# Fitting an antibody Fv to a VapC toxin

How does an antibody grip a surface where greasy helix side chains sit beside exposed loop backbone and charged groups? Burying nonpolar surface is favorable, but polar groups that lose their water need new partners. That is the problem at this site on a type II toxin-antitoxin system VapC family toxin from Alphaproteobacteria. All structures and outcomes here are computed predictions, not laboratory measurements.

Target: MLLLDTCAVIWIAHGDPIRRPASGALTEPSRPDLAIFVSPMTAWEIAMLAAKNRISLSLNPEIWFDRFCALPGVTLARMPPSVLVASCSLPGSPPADPVDRILAATARAFGYTLVTRDRRLLDYGAEGHVRAMEC

Starting binder: VH: EVQLQQSGAELVKPGASVKLSCTSSGFTSTRDLMQWVKQRPEEGLEWIGRINLDLLMAKYDPKFQGKATITVDTSSNTAYLQLNSLTSEDTALYYCTRMRRRRGIIRIYWGQGTLVTVSA VL: DIQMTQSPASLSASVGETVTITCRASGNIYSYLSWFQQKQGKSPQLLVYSASNLADGVPSRFSGSGSGTQYSLKINSLQPEDFGTYYCQHYYSGPWTFGGGTKLEIK

This is the structural model for those sequences.
């Protein structure tokens, strides 16, 4: 089970290819080991990027995010208060960025593998406190 | 089979804007991508940008940021390229393409091109 | 952003010869590369996708190869109809840039 960071969501949405196994999840949505999850924090980041003209959306960001989550094999990850609290006390040398911390805490709580190109998240994964893969 | 029909040639003055169209079969319920490509006379191909037909998210080459805007009207199955603040450097043939990717097979369909001439 | 360097810029060869055109990417594009042929006055046509897969209807004398940052298009036994300009394009990440093109002239 995979958890995408916001950059990975943007790559998929642009139609840029991504490497396996994440690409397989979009083509074979019935395989549970390839299931894709996205965080509610990605909705916030997409909306902020659109507001700053860093990405180009033809839709309201909320409608856009709902459409992304409606893609086969994509599920909105839960974000209970316990995950948010856990993000403040991650073991090891976690990233400083709040969204990265929430993603790491989400992945730890639900057993997801983070899919990212963010060096800080990949380095944290190398410490063994969360599973991470480069896309 | 997919056919792309582009709008006719444009003769425009510097500083003006132009909106080119590209009509195709069925835009709804598809993951196809529409692309726009520029080719100046006796020069190579330049990628302007693309838009996906399911999420309507556009991506541009930085050289065309602010110059070009790509949109889609799914009700009319038409993709558009708007070019602003035209100069002689914008005189070119503009192609639309449709990229279809299914089960590892890629098909790319090209329109016939639209000539834009920017003349004082 | 990934830049494509295509070589040679022009090439002359006789019918029956074998030629190779190369593209180098400034970063890994993981075989997300297409080759196009454009004959004078016509729209480009897809020859190869995914670095090595022939598009429908393309003669088997065309072949693509490569990985990472280095890619090639090979044309065996050139025919008169192979005259034209050839472009590579990556479709991995960022802008989907084209190579500068290779004009193939047949003597």

Binder residues carry H: for the heavy chain or L: for the light chain, and target residues have no prefix. Numbering is sequential along each chain, not by an antibody scheme.

## H:L56S and L:Y30S

How do these swaps alter the interaction with the target?

The predicted interaction is diminished. In the starting design, H:Leu56 in CDR-H2 hydrogen-bonds through its backbone to Ser58, while L:Tyr30 in CDR-L1 lies against Arg19 and hydrogen-bonds to it. Serine is probably too short to do the tyrosine's job, but the variant cannot be placed reliably. The starting design stays.

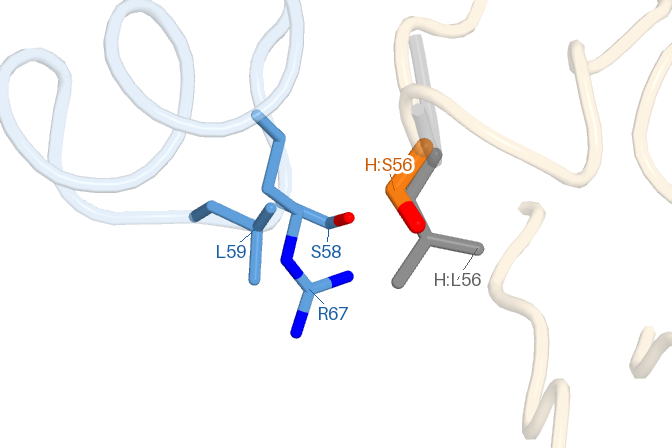
H:L56S beside Ser58, Leu59 and Arg67, with the old side chain gray, the new one orange and target residues blue. Each close-up shows one of several predicted models, with close polar atoms joined by dashes; only those that persist from model to model count as bonds in the text.

## H:L56F, H:M57H, H:A58Y and L:S93R

Say these swaps go in together: gain, loss, or no real change?

A predicted loss, with no dependable pose. Beforehand, H:Met57 nestles among Ala13, His14, Ile55, Leu57 and Trp64, its neighbors pair with the backbone of Ser58 and Ser56, and L:Ser93 touches Trp11. A rigid, polar histidine may suit that largely nonpolar pocket poorly, though any of the swaps could be responsible.

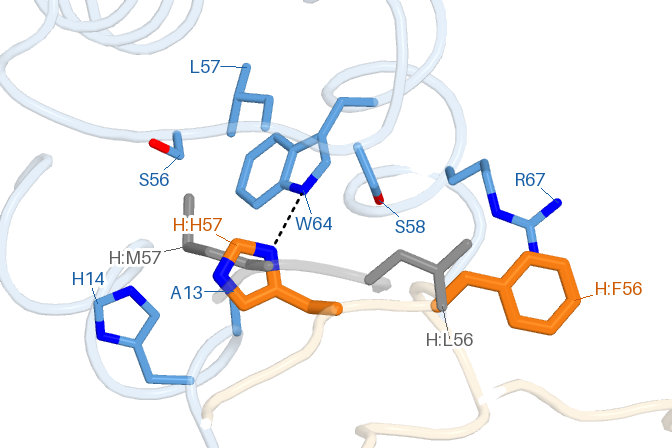
H:M57H and H:L56F near Ala13, His14, Leu57, Ser58 and Trp64.

## L:Y30R and L:Y32R

What happens to binding if both CDR-L1 tyrosines become arginine?

Predicted binding decreases. The original rings rest on Arg19 and Pro17, respectively. Where the arginines settle is uncertain, but placing positive charges near Arg19 plausibly turns a good contact into repulsion.

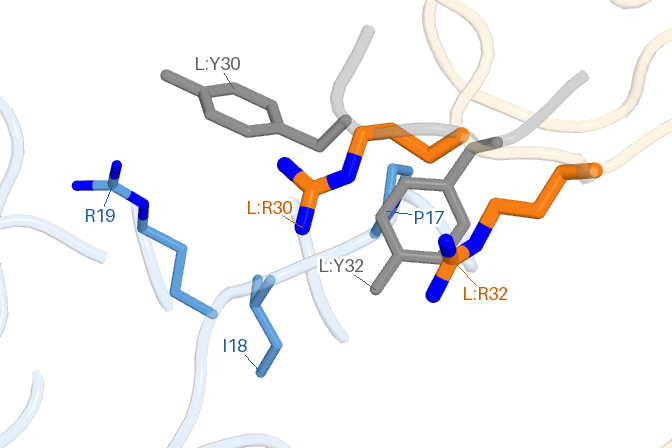
L:Y30R and L:Y32R beside Pro17, Ile18 and Arg19.

## H:K59T and L:Y32R

How does this pair affect the interaction?

It is predicted to weaken. H:Lys59 normally lies along His14, which a short threonine may not reach, and L:Y32R again brings positive charge toward the loop bearing Arg19. Without a trustworthy pose, both explanations are tentative.

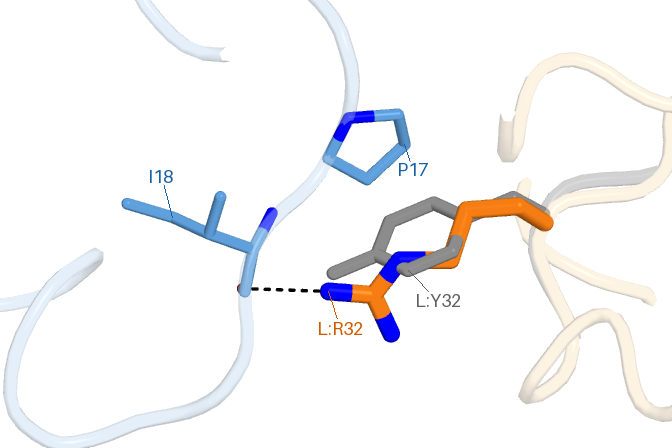
L:Y32R next to Pro17 and Ile18.

## H:L55D and L:Y30I

Suppose these swaps are made: does the binder gain, lose or hold steady?

It loses predicted affinity, and its placement is unclear. H:Leu55 sits against Ala13, Arg67 and Phe68, where burying an aspartate is probably costly even with an arginine nearby. Isoleucine also lacks the hydroxyl that L:Tyr30 can offer Arg19. The starting design is still the best design so far.

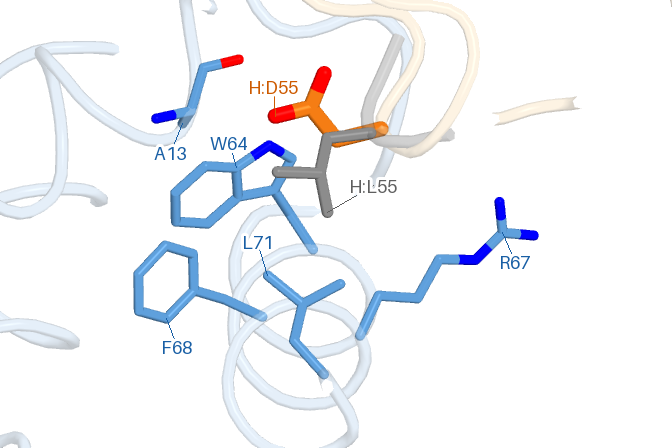
H:L55D laid onto the earlier pose, among Ala13, Trp64, Arg67, Phe68 and Leu71.

## H:R31N and H:I108H

What becomes of binding with these heavy-chain swaps?

Computed binding increases, and both are carried forward. In CDR-H1, H:Arg31 only grazes Leu26 and Leu71, whereas the smaller, neutral asparagine settles against Leu71. The CDR-H3 position makes no lasting target contact before or after.

The pose also shifts. H:Leu55 gains packing against Trp64, H:Lys59 forms a salt bridge with Asp16, and L:Tyr32 hydrogen-bonds to the Ile18 backbone. In exchange, H:Arg50 stops leaning on His14, and backbone hydrogen bonds from H:Leu56 to Ser58 and H:Ala58 to Ser56 disappear. The benefit may come from this reseating as a whole.

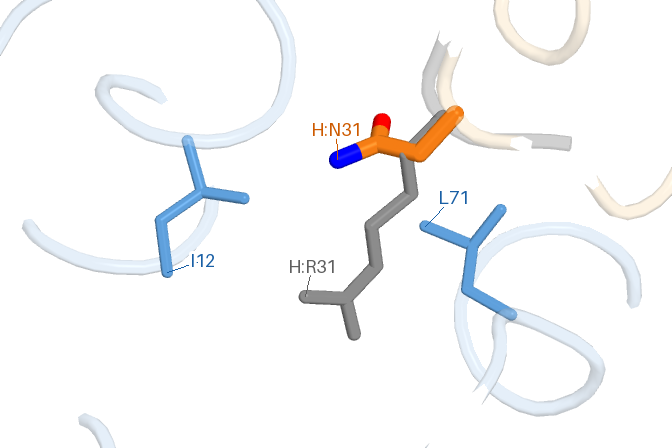
H:R31N near Ile12 and Leu71, with the old binder laid onto the new pose.

## H:M34I and H:I106V

How is the interaction altered by these swaps?

It is greatly diminished in the prediction, and no reliable pose emerges. Neither H:Met34 in CDR-H1 nor H:Ile106 in CDR-H3 steadily touches the target, so contacts do not explain the result. One or both may support the loops from within.

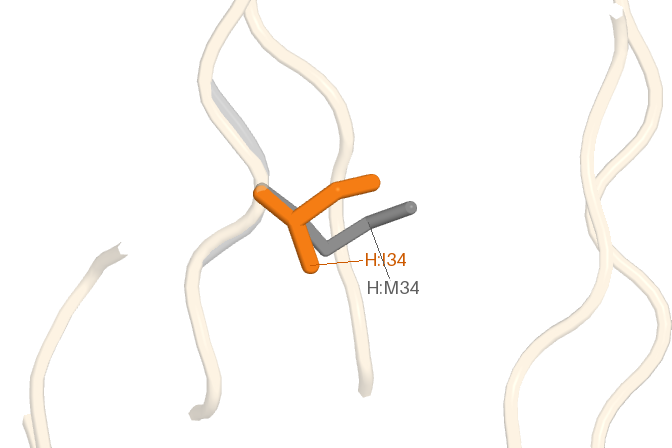
H:M34I laid onto the earlier pose, with no target residue close enough to draw.

## H:L55F and H:L56R

Say CDR-H2 takes both swaps: gain, loss, or little difference?

A modelled loss. H:Phe55 keeps the leucine's packing partners and adds Leu71, but gives up a backbone hydrogen bond to Trp64. H:Arg56 still rests on Ser58 and Leu59, yet brings its charge close to Arg67. Crowding or repulsion may outweigh the added packing, which includes H:Asn52 against Ala13.

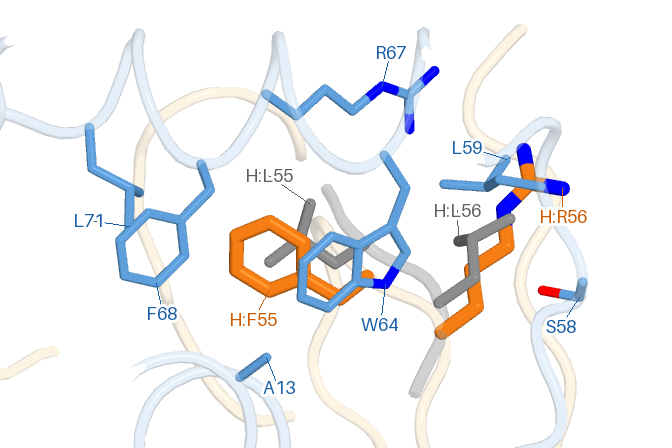
H:L55F and H:L56R with Ser58, Leu59, Trp64, Arg67 and Leu71.

## H:D54G and L:Y92K

What happens to binding when these are introduced?

Predicted binding stays about the same, and neither swap is kept. Glycine preserves the backbone hydrogen bond from H:Asp54 to Arg67 but loses the Leu71 contact. In CDR-L3, lysine abandons the tyrosine's hold on Pro17 and approaches the like-charged Arg117. H:Asn31 also leaves Leu71 and the H:Lys59 salt bridge breaks, while H:Leu56 regains a hydrogen bond to Ser58. The contacts alone would suggest a poorer result.

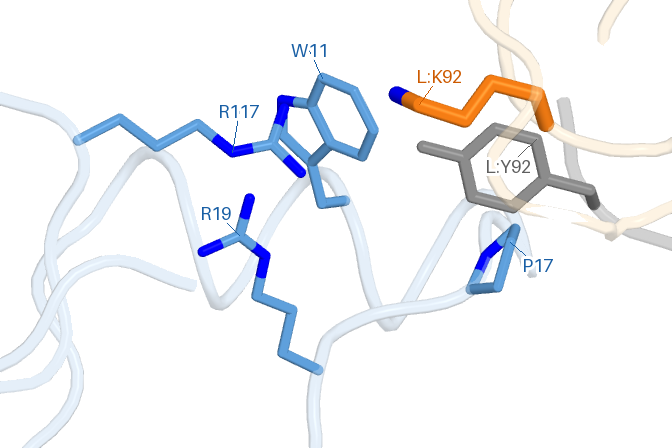
L:Y92K among Trp11, Pro17, Arg19 and Arg117.

## H:D54F and L:Y91H

How do these swaps change the interaction?

The predicted interaction is greatly enhanced, giving a new best design so far. H:Phe54 keeps the backbone hydrogen bond to Arg67 and now lies against that residue instead of Leu71. Aromatic rings pair well with arginine's long stem and flat tip, which may explain the gain. However, L:Y91H removes a faint touch on Pro17 and H:Arg103 newly meets Glu28, so the phenylalanine cannot take sole credit.

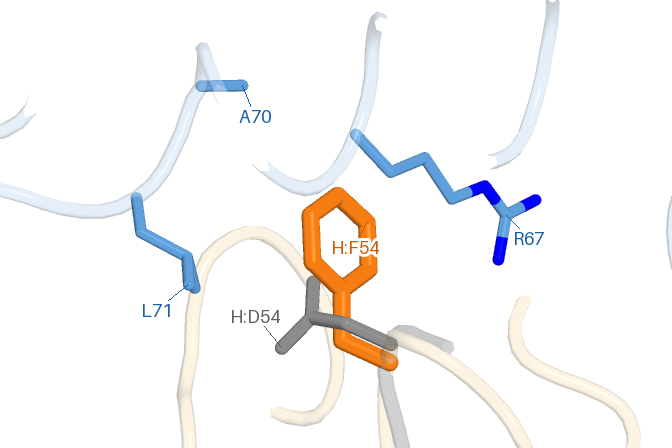
H:D54F beside Arg67, Ala70 and Leu71.

## H:M57L and L:Y92F

Suppose this pair goes in: gain, loss, or no real change?

A loss in predicted binding. H:Leu57 still touches Ala13 and His14 but misses Trp64, which the longer, flexible methionine reaches. L:Phe92 only brushes Asp16 and Pro17, where the tyrosine rests properly on Pro17. Either loosened contact could account for the decline.

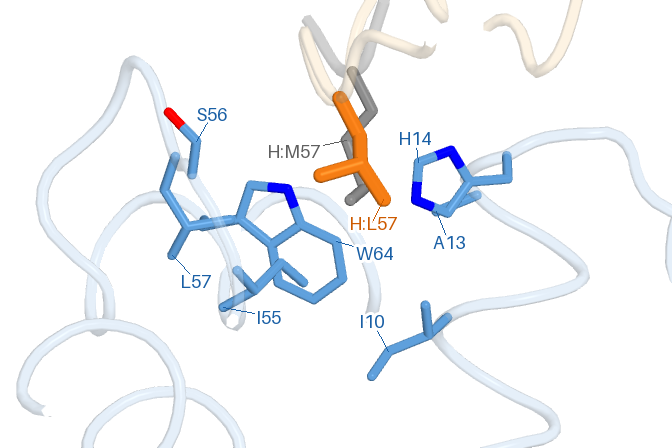
H:M57L among Ala13, His14, Ile55, Leu57 and Trp64.

## H:L33F, H:M99S, H:R100L and L:W96S

What does binding do when these swaps arrive together?

It is predicted to increase, and all are carried forward. H:Leu33 touches only Gly15, whereas phenylalanine spreads across Ala13, His14 and Gly15. A flat ring plausibly suits the backbone exposed around a glycine.

Neither CDR-H3 position holds the target, before or after. L:W96S removes a glancing contact with Gly15, perhaps making room for H:Arg50, which now presses on that residue and hydrogen-bonds to its backbone. Meanwhile, H:Met57 leaves Ala13 and H:Arg103 leaves Glu28. The individual contributions cannot be separated.

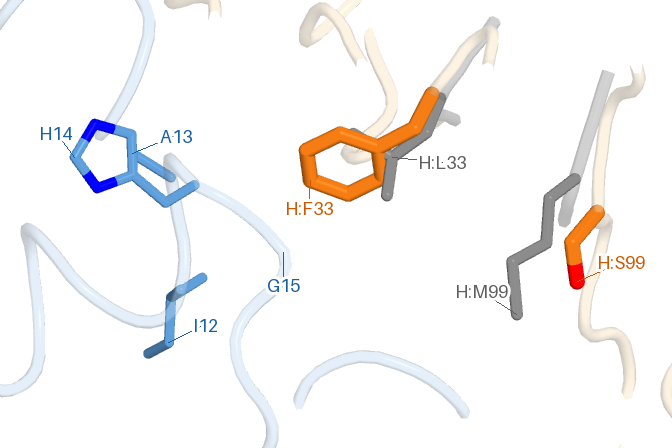
H:L33F and H:M99S with Ile12, Ala13, His14 and Gly15.

## H:T30L and H:L55F

How does the interaction respond to these swaps?

It is sharply diminished in the prediction. H:Leu30 meets Leu71 in place of the threonine's partner, Pro72, and H:Phe55 reaches Leu71 too. H:Asn31 loses both Leu71 and its hydrogen bond to the Ile12 backbone, and H:Phe33 slips off Ala13. The larger side chains may crowd CDR-H1 aside, a cost that restored CDR-H2 backbone bonds to Ser56, Ser58 and Trp64 apparently cannot repay.

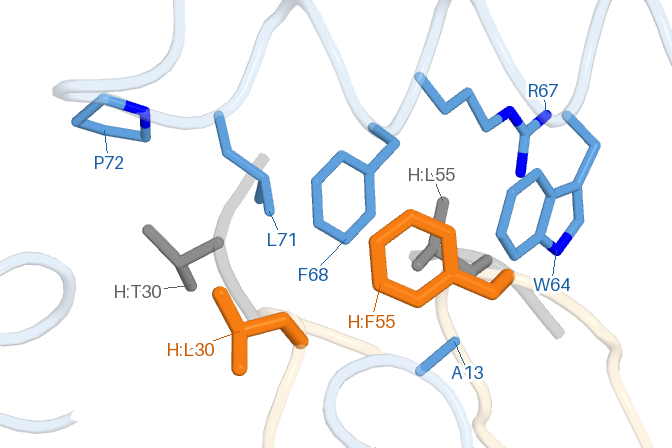
H:T30L and H:L55F near Trp64, Phe68, Leu71 and Pro72.

## H:R101T and L:Y32A

Say both side chains shrink: gain, loss, or no real change?

No real change is predicted, and the swaps are not kept. Threonine maintains the contact of H:Arg101 with Thr27. L:Ala32 scarcely reaches Pro17 and loses the hydrogen bond to Ile18. This suggests that the earlier L:Y32R setbacks owe more to added charge or the accompanying swaps than to the missing ring.

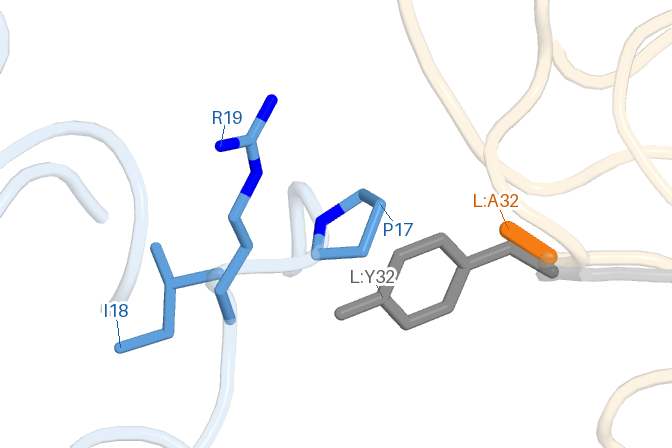
L:Y32A beside Pro17, Ile18 and Arg19.

## Which design comes out ahead?

The overall best carries H:R31N, H:L33F, H:D54F, H:M99S, H:R100L, H:I108H, L:Y91H and L:W96S. It is predicted to bind far better than the starting design, with a confidently modelled interface.

Final binder: VH: EVQLQQSGAELVKPGASVKLSCTSSGFTSTNDFMQWVKQRPEEGLEWIGRINLFLLMAKYDPKFQGKATITVDTSSNTAYLQLNSLTSEDTALYYCTRSLRRRGIIRHYWGQGTLVTVSA VL: DIQMTQSPASLSASVGETVTITCRASGNIYSYLSWFQQKQGKSPQLLVYSASNLADGVPSRFSGSGSGTQYSLKINSLQPEDFGTYYCQHHYSGPSTFGGGTKLEIK

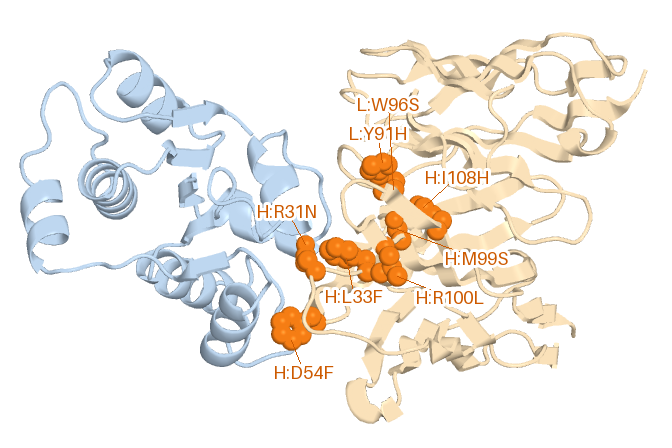
The whole final complex, with the target pale blue, the binder pale orange and side chains that differ from the start as orange spheres.

## What does this target want from a binder?

The predictions favor closely fitted nonpolar side chains on the heavy chain: aromatic H:Phe33 over Ala13 to Gly15, aromatic H:Phe54 on Arg67 and Leu71, H:Leu55 against Trp64 and Phe68, and flexible H:Met57 between His14 and Trp64. Compact H:Thr30 and H:Asn31 fit beside them.

Polar partners complete the modelled interface. H:Asn31, H:Arg50 and H:Asn52 hydrogen-bond to the target's backbone, H:Arg50 and H:Lys59 pair with Asp16, and the H:Leu56 backbone meets Ser58. L:Tyr30 and L:Tyr92 cover Arg19 and Pro17, while L:Tyr32 appears more dispensable.

The predictions disfavor positive charge near Arg19 or Arg67, charge or extra bulk in place of H:Leu55, and replacing H:Met57 or L:Tyr30. Even conservative swaps away from the contact surface, as with H:M34I and H:I106V, can be costly. Because every trial combines swaps, each single-position preference remains an inference.